The target is serine acetyltransferase from Salmonella.

Target sequence: MDIPHHMGIVITKKARIGCNLSLKQNTTVGNKQGLKEDDFIIIGNNVDIGANTCIIGSITIGDNVTIGAMSFVNKSIPANSIYITKKTSEVIPVINHKKWD

Starting nanobody, numbered sequentially along its chain: EVQLVESGGGLVQPGGSLRLSCAASGFRVSEYDLAWFRQAPGKEREFVAESIDGEGENYGASVVGRFTMSRDDSKNTVYLQMNSLRAEDTAVYYCAAKDSSSTGNEFPYWGQGTLVTVSS

Modelled complex:
């Protein structure tokens, strides 16, 4: 397991991880309140997880998976895949239309 | 009744493009995870792409950058845009669906498939 940026890494003891996992900063694996004894997060071999990513639940991440930064993953990912989180942003004007008459 | 009907397959030259469609009925695509799989003759079924309801997309490493999924909720349809096609993309392409509450990789609903042939 390679943690090139040691800040903010949390990994549950319920994680079962293969070889060559790479984790970036501010990443959480499996830290969900109320995890039961048989709730495991399984991560295969050669997985690369981008920064600011949360992986939770009783799920399986297949071998050779790349997860993009700023992802929320609560579903299993097939082997040999690239996970891309859709991100949307809005710019909302600060408008104070309400006047007290 | 849940149904998935693929269309848009055909013969295309290398480097060409096709857009596959998967029309759904009996459920709302906005409430399901939709995926594409493919199977070439003599090979195991291979994961191609998945659109997770409002959260993310998975792509097989062999197609990332070339294939793009999209949804049209108003038509209850998902699409697979396939660009830069290669001979190894020749396969029957299947649309599959699972309820968005499912966390596994098992897809209970499948279409009958559409054939894509990439040949000069």
């Amino acid at each position: 397991m390679d943690i090139p940026h040691h800040m903010g890494i949390v990994i549950t003891k319920k994680a079962r991880i293969g070889c060559n996992l790479s984790l970036k900063q501010n990443t959480t694996v499996g830290n969900k309140q109320g995890l039961k004894e048989d709730d495991f997060i399984i991560i295969g071999n050669n997985v690369d997880i981008g920064a600011n990513t949360c992986i939770i639940g009783s799920i399986t991440i297949g071998d050779n998976v790349t997860i993009g930064a700023m992802s929320f993953v609560n579903k299993s990912i097939p082997a040999n895949s690239i996970y891309i989180t859709k991100k949307t942003s809005e710019v909302i004007p600060v408008i104070n239309h309400k006047k007290w008459d | 009744e849940v149904q998935l009907v693929e269309s848009g397959g055909g013969l295309v030259q290398p480097g060409g493009s096709l857009r596959l469609s998967c029309a759904a009925s009996g459920f709302r695509v906005s409430e399901y995870d939709l995926a594409w799989f493919r199977q070439a003759p003599g090979k195991e079924r291979e994961f191609v792409a998945e659109s997770i309801d409002g959260e993310g997309e998975n792509y097989g490493a062999s197609v990332v950058g070339r294939f793009t999924m999209s949804r049209d909720d108003s038509k209850n349809t998902v699409y697979l845009q396939m660009n830069s096609l290669r001979a190894e993309d020749t396969a029957v392409y299947y649309c599959a669906a699972k309820d968005s509450s499912s966390t596994g990789n098992e897809f209970p609903y499948w279409g009958q498939g559409t054939l894509v042939t990439v040949s000069s």

All structures and binding outcomes here come from computation, not from measurement.

## Mutant 1

Q: The template, meaning the best design so far, is at first the starting nanobody. Its D33, in CDR1, packs against target K75 and forms a salt bridge with it. What does D33E do?

A: It gives a predicted loss, and the binder cannot be placed with confidence. Glutamate keeps the charge but is one carbon longer, so the salt bridge may depend on exact reach.

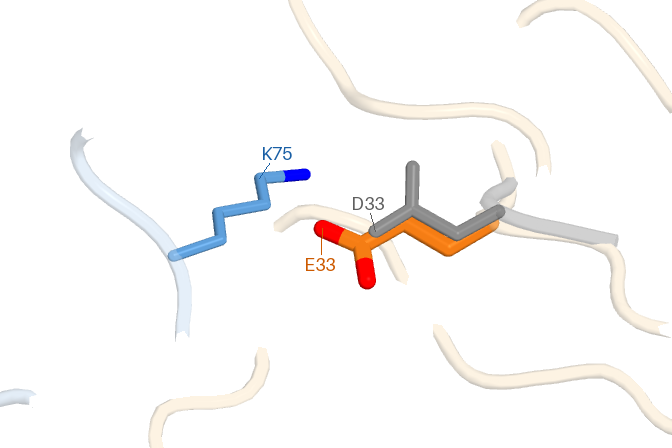
D33E laid onto the template's pose near target K75, with the old side chain gray, the new one orange and the target blue. Each close-up shows one of several predicted models, with close polar atoms joined by dashes; the text goes by what most predictions agree on, which may be fewer bonds.

## Mutant 2

Q: D33S puts a small, neutral side chain in place of the aspartate paired with target K75. How does it fare?

A: Predicted binding is reduced, with no reliable pose. Serine cannot form a salt bridge, so the two results together suggest that both charge and length matter.

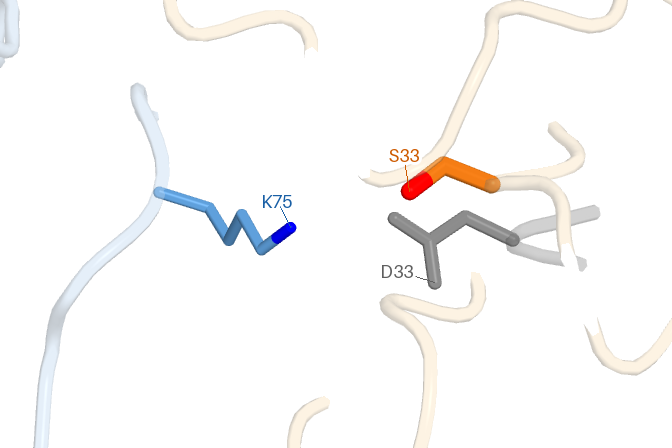
D33S beside target K75.

## Mutant 3

Q: In CDR2, binder I52 rests on target K75 and Y83, while E57 bonds to the backbone of target I84 and packs and pairs charges with K86. In CDR3, S100 has a backbone hydrogen bond with target K75. What follows from I52L, E57Y and S100W?

A: The combination is expected to hurt, and its placement is uncertain. The two new aromatic groups could crowd the interface, but no one mutation can be blamed.

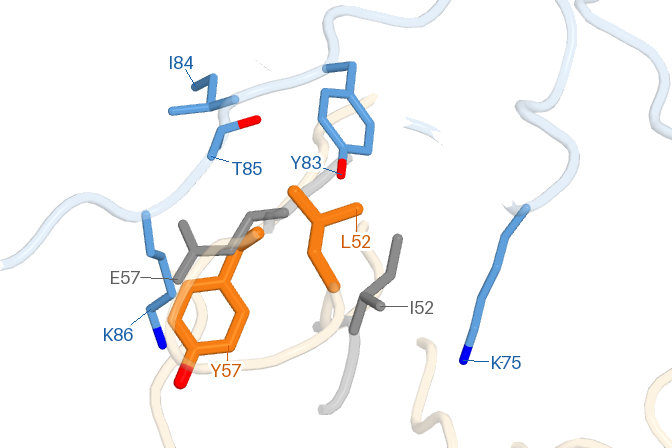
E57Y and I52L on the template's pose, with target K75, Y83, I84 and K86.

## Mutant 4

Q: Binder S102, in CDR3, only grazes target K75. What is the effect of S102G?

A: The predicted effect is negative, and no dependable pose emerges. So faint a contact does not explain this, though glycine may make the loop too flexible.

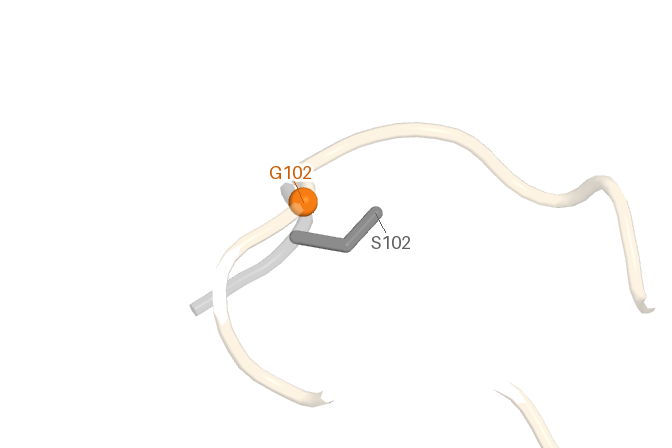
S102G, with no target residue near enough to draw.

## Mutant 5

Q: Binder S51, in CDR2, has no lasting target contact. S100 has a backbone hydrogen bond with target K75, and T103 in CDR3 has backbone hydrogen bonds with target S76. What about S51G, S100A and T103S?

A: Predicted binding is essentially unchanged, and the template stays. G51 makes no steady contact either, while A100 and S103 keep the same bonds. Small replacements probably work because these bonds rely on the main chain.

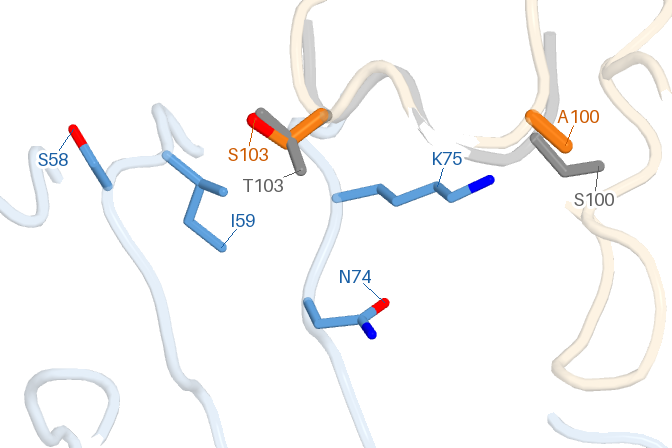
T103S and S100A near target S58, I59, N74 and K75.

## Mutant 6

Q: T103P changes only the binder residue that bonds to target S76. How does it compare?

A: It is inferior by the score, and its binding geometry is unresolved. Unlike serine, proline lacks a backbone NH and restricts the chain, which could disrupt the pairing with S76.

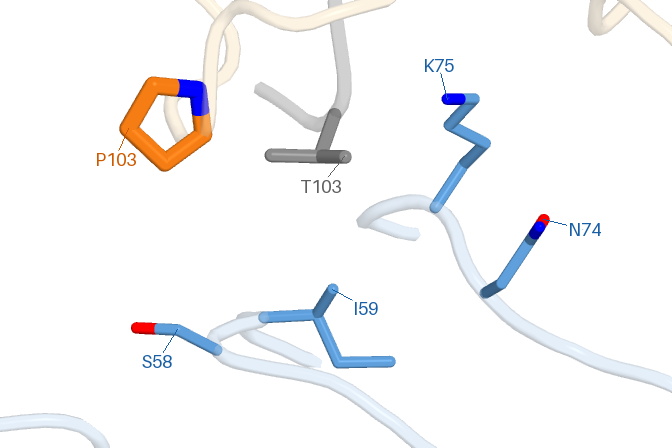
T103P near target S58, I59, N74 and K75.

## Mutant 7

Q: In the binder's CDR2, S51 makes no steady contact, I52 packs against target K75 and Y83, and G56 brushes target residues 83 to 86. What do S51Y, I52W and G56N bring?

A: There is no clear predicted change, so none is kept. Y51 stays out of the interface, but W52 packs against target V73, K75, I77 and Y83. N56 hydrogen-bonds to target Y83 and T85 and rests on Y83. There seems to be room here, though extra contacts need not mean a gain.

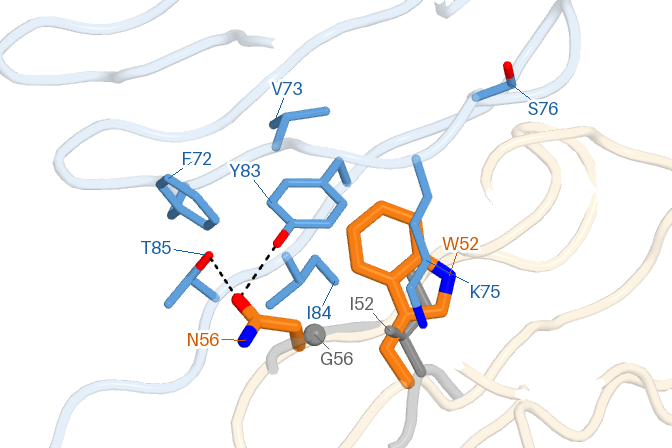
I52W and G56N among target V73, K75, Y83 and T85.

## Mutant 8

Q: In CDR3, binder K98 sits near the like charge of target K75, which S101 and S102 touch only lightly. What happens with K98R, S101R and S102T?

A: The result is a predicted loss, without a trustworthy pose. More positive charge near K75 may be repulsive, although the mutations are not tested separately.

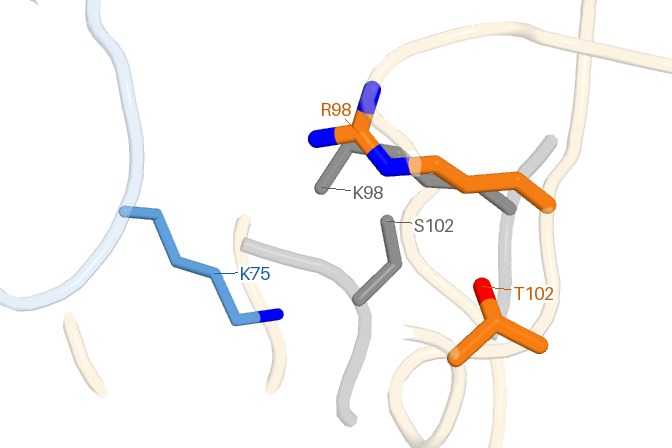
K98R and S102T beside target K75.

## Mutant 9

Q: Binder I52 lies against target K75 and Y83. In CDR3, G104 skims target S76, and N105 packs against S76 and P78. How do I52L, G104D and N105K fare?

A: Predicted binding is reduced, and the binder's position is unclear. The new charges may disturb CDR3, or leucine may fit poorly. This mutant cannot distinguish these causes.

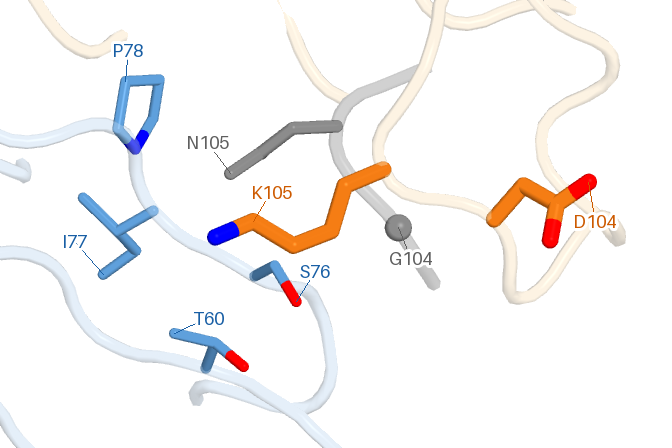
N105K and G104D on the template's pose, with target T60, S76, I77 and P78.

## Mutant 10

Q: Binder I52 contacts target K75 and Y83, and E57 engages target I84 and K86. Next to it, N58 makes only glancing contact with target I77, P78, I82 and Y83. What comes of I52V, E57D and N58A?

A: The predicted effect is about neutral, and the template stands. V52 packs only against K75. D57 keeps the backbone bond to I84 and the salt bridge to K86, but not the packing, and A58 still makes little contact. Binder K98 is no longer close to target K75, which might offset the lost packing.

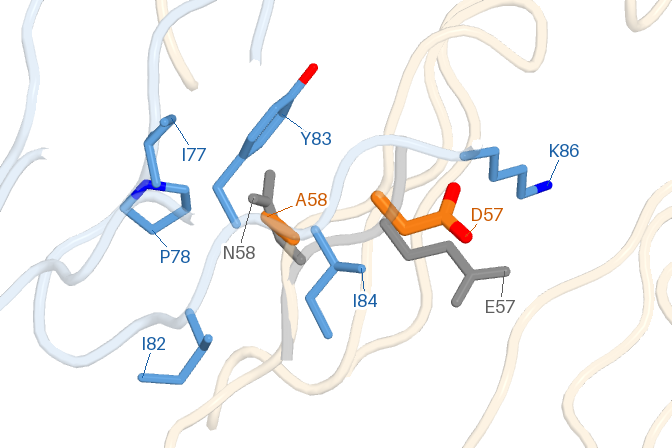
E57D and N58A with target I77, P78, I82, Y83, I84 and K86.

## Mutant 11

Q: Binder N105 rests against target S76 and P78. What does N105K do alone?

A: It is expected to hurt, and yields no convincing pose. A long, charged lysine probably suits this uncharged spot poorly. This mutation could be enough to account for mutant 9.

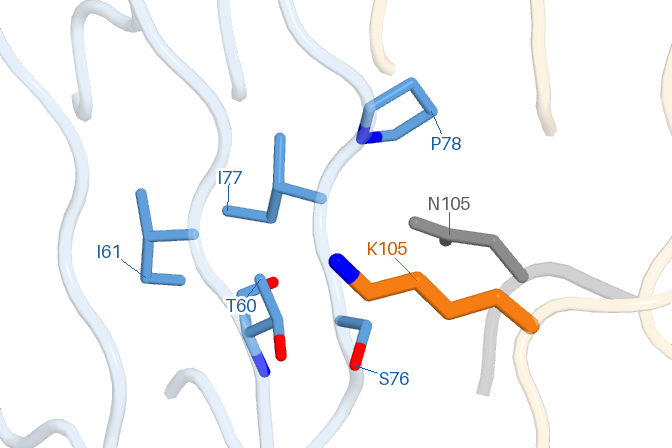
N105K on the template's pose, near target S76, I77 and P78.

## Mutant 12

Q: Binder E57 engages target I84 and K86, S101 grazes target K75, and T103 bonds to target S76. What is the result of E57I, S101W and T103Y?

A: The mutant is inferior by the score and cannot be positioned reliably. Large rings in CDR3 may obstruct its close approach to the target, but their effect cannot be separated from that of E57I.

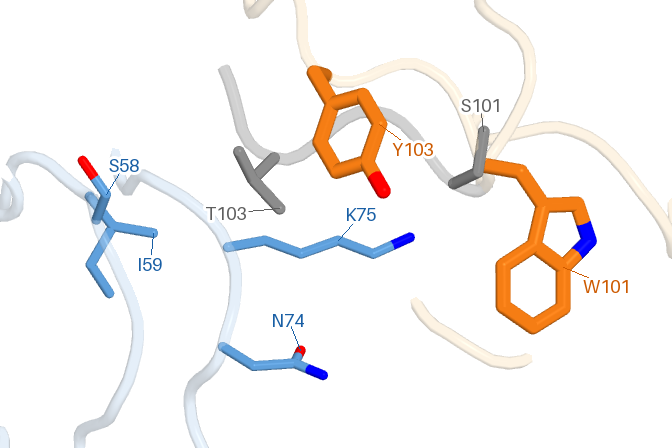
T103Y and S101W on the template's pose, near target S58, I59, N74 and K75.

## Mutant 13

Q: Binder Y59, in CDR2, pairs its backbone with target I82 and lays its side chain on I84. How does Y59K perform?

A: The predicted effect is negative, with the pose left in doubt. Lysine could make the same backbone bond, so the likelier cause is the loss of an aromatic ring over hydrophobic I84.

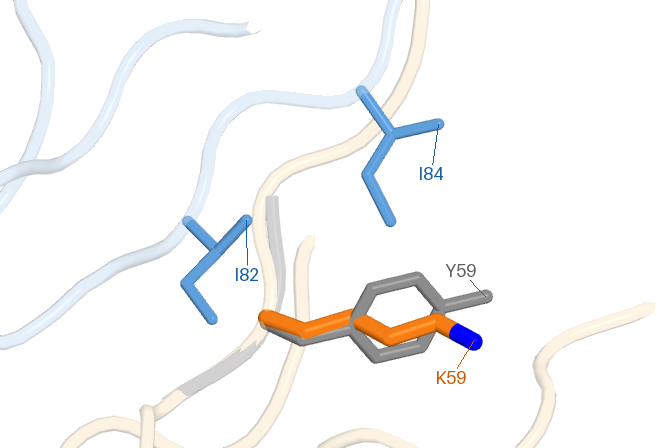
Y59K beside target I82 and I84.

## Mutant 14

Q: Binder E55, in CDR2, shares a main-chain hydrogen bond with target K86. What does E55D change?

A: Predicted binding is roughly unchanged, and the template is retained. A backbone contact could well tolerate a shorter side chain, but the pose is too uncertain to show that the bond survives.

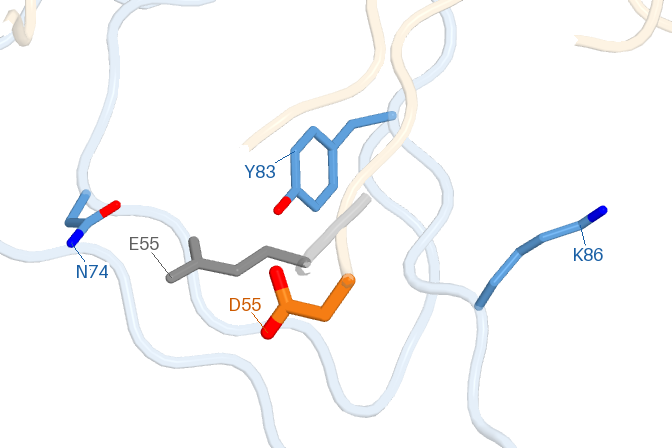
E55D with target N74, Y83 and K86.

## Mutant 15

Q: Binder D33 and E57 form salt bridges with target K75 and K86, respectively, and N58 lies loosely by target I77, P78, I82 and Y83. What do D33V, E57F and N58M do?

A: They give a predicted loss and no settled pose. Given mutants 1 and 2, removing D33 may be cause enough, so little is learned about the other positions.

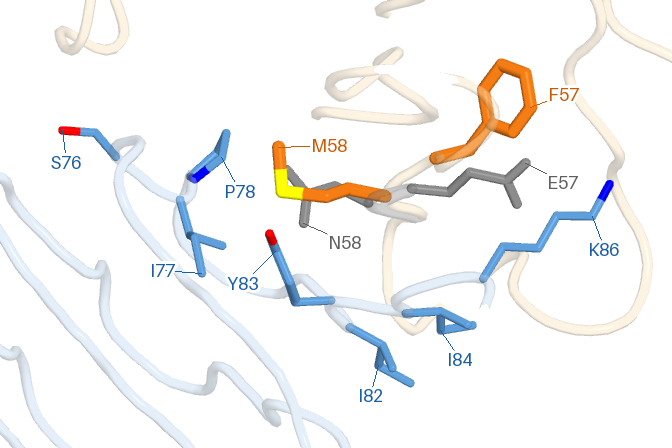
N58M and E57F with target I77, P78, I82, Y83, I84 and K86.

## Mutant 16

Q: Binder N58 has only slight contact with target I77, P78, I82 and Y83. What about N58I alone?

A: Predicted binding is greatly improved, and this mutant becomes the template. I58 packs against target I77, P78 and Y83. A branched hydrophobic side chain probably fills a nonpolar patch that suits polar asparagine poorly and that alanine, in mutant 10, is too small to fill.

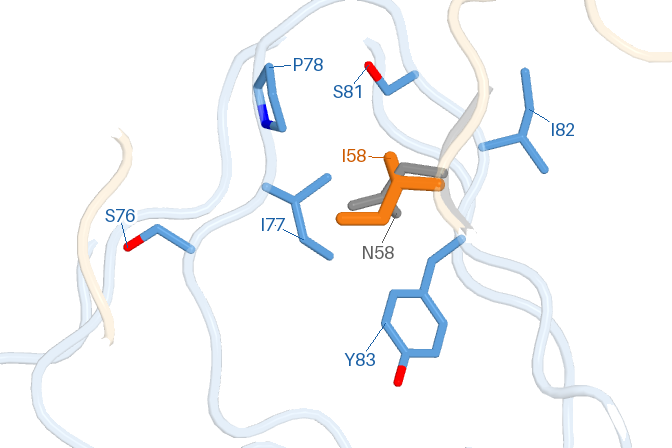
N58I among target I77, P78, I82 and Y83.

## Mutant 17

Q: Binder S102 lies at the edge of contact with target K75. How does S102D fare on the template, which now carries N58I?

A: The predicted effect is negligible, so it is not kept. D102 remains marginal and forms no salt bridge, though binder T103 now packs against K75. The new charge is probably too far away to matter.

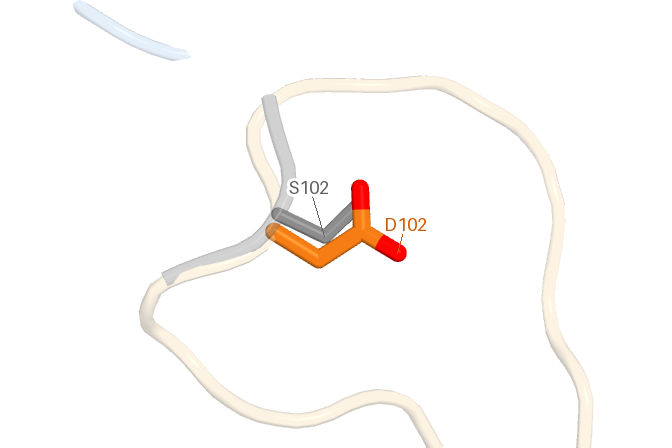
S102D, with no target residue within drawing range.

## Mutant 18

Q: Binder E57 bonds to the backbone of target I84, and its side chain packs and forms a salt bridge with target K86. What follows from E57G?

A: Predicted binding is about unchanged, and the template keeps E57. G57 retains only the backbone bond. Binder E55 now packs against K86, while binder S51 and I58 gain contacts with target K75 and I52, K98 and S100 lose theirs. The salt bridge appears dispensable, perhaps because neighbours compensate.

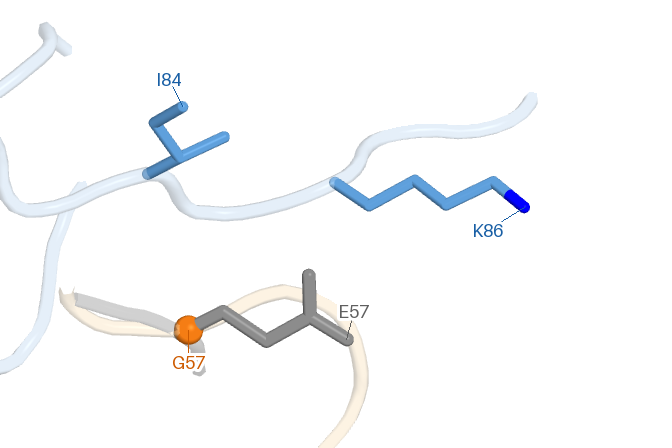
E57G beside target I84 and K86.

## Mutant 19

Q: In CDR2, binder G54 has no steady contact and G56 brushes target Y83 and I84. In CDR3, G104 skims target S76. What do G54E, G56V and G104Q do?

A: They give a predicted gain, and all three are carried forward. E54 makes a backbone hydrogen bond with target K86, V56 packs against target Y83 and T85, and Q104 hydrogen-bonds to the backbone of target S58. Binder I58 loses its packing on target I77. The new contacts, or stiffer loops, may explain the gain, but no single mutation can be credited.

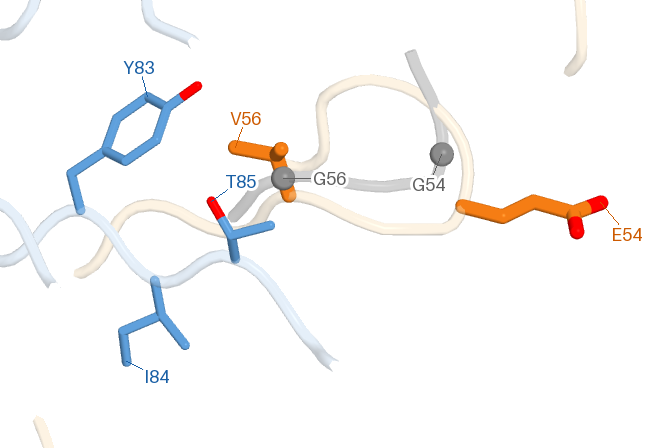
G56V and G54E near target Y83, I84 and T85.

## What the target wants

The best design overall is mutant 19, carrying G54E, G56V, N58I and G104Q. Its predicted binding is far better than that of the start, and its modelled interface is moderately confident.

Final sequence: EVQLVESGGGLVQPGGSLRLSCAASGFRVSEYDLAWFRQAPGKEREFVAESIDEEVEIYGASVVGRFTMSRDDSKNTVYLQMNSLRAEDTAVYYCAAKDSSSTQNEFPYWGQGTLVTVSS

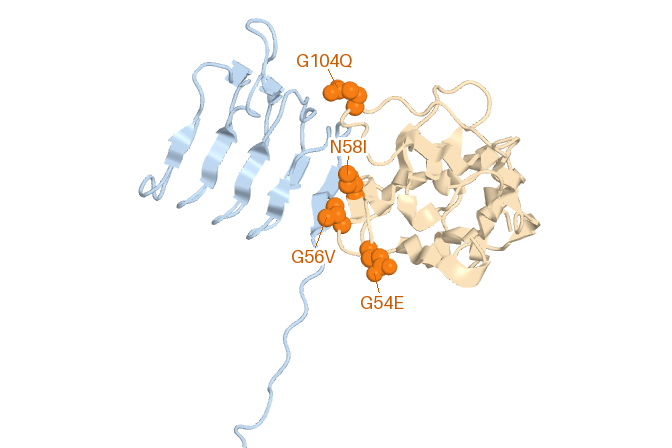
The final complex, with the target pale blue, the binder pale orange and the side chains that differ from the start as orange spheres.

The predictions favor a binder whose CDR2 pairs its backbone with target I82, I84 and K86 and covers the nearby nonpolar surface. Isoleucine at binder position 58, against target Y83, gives the clearest gain, and tyrosine at 59 suits target I84. Binder E54, V56 and Q104 are favored as a set, while positions 52 and 57 allow some variety. Framework F47 and V64 pack against target P78 and I82 but are untested.

Target K75 is best met by aspartate at binder position 33, and target S76 by a small residue at 103 that can make backbone hydrogen bonds. The predictions argue against lengthening or neutralizing binder D33, against lysine at 59 or 105, and against glycine at 102 or proline at 103. Added bulk or positive charge at 98 to 103 also looks unfavorable, though that evidence comes from combined mutations.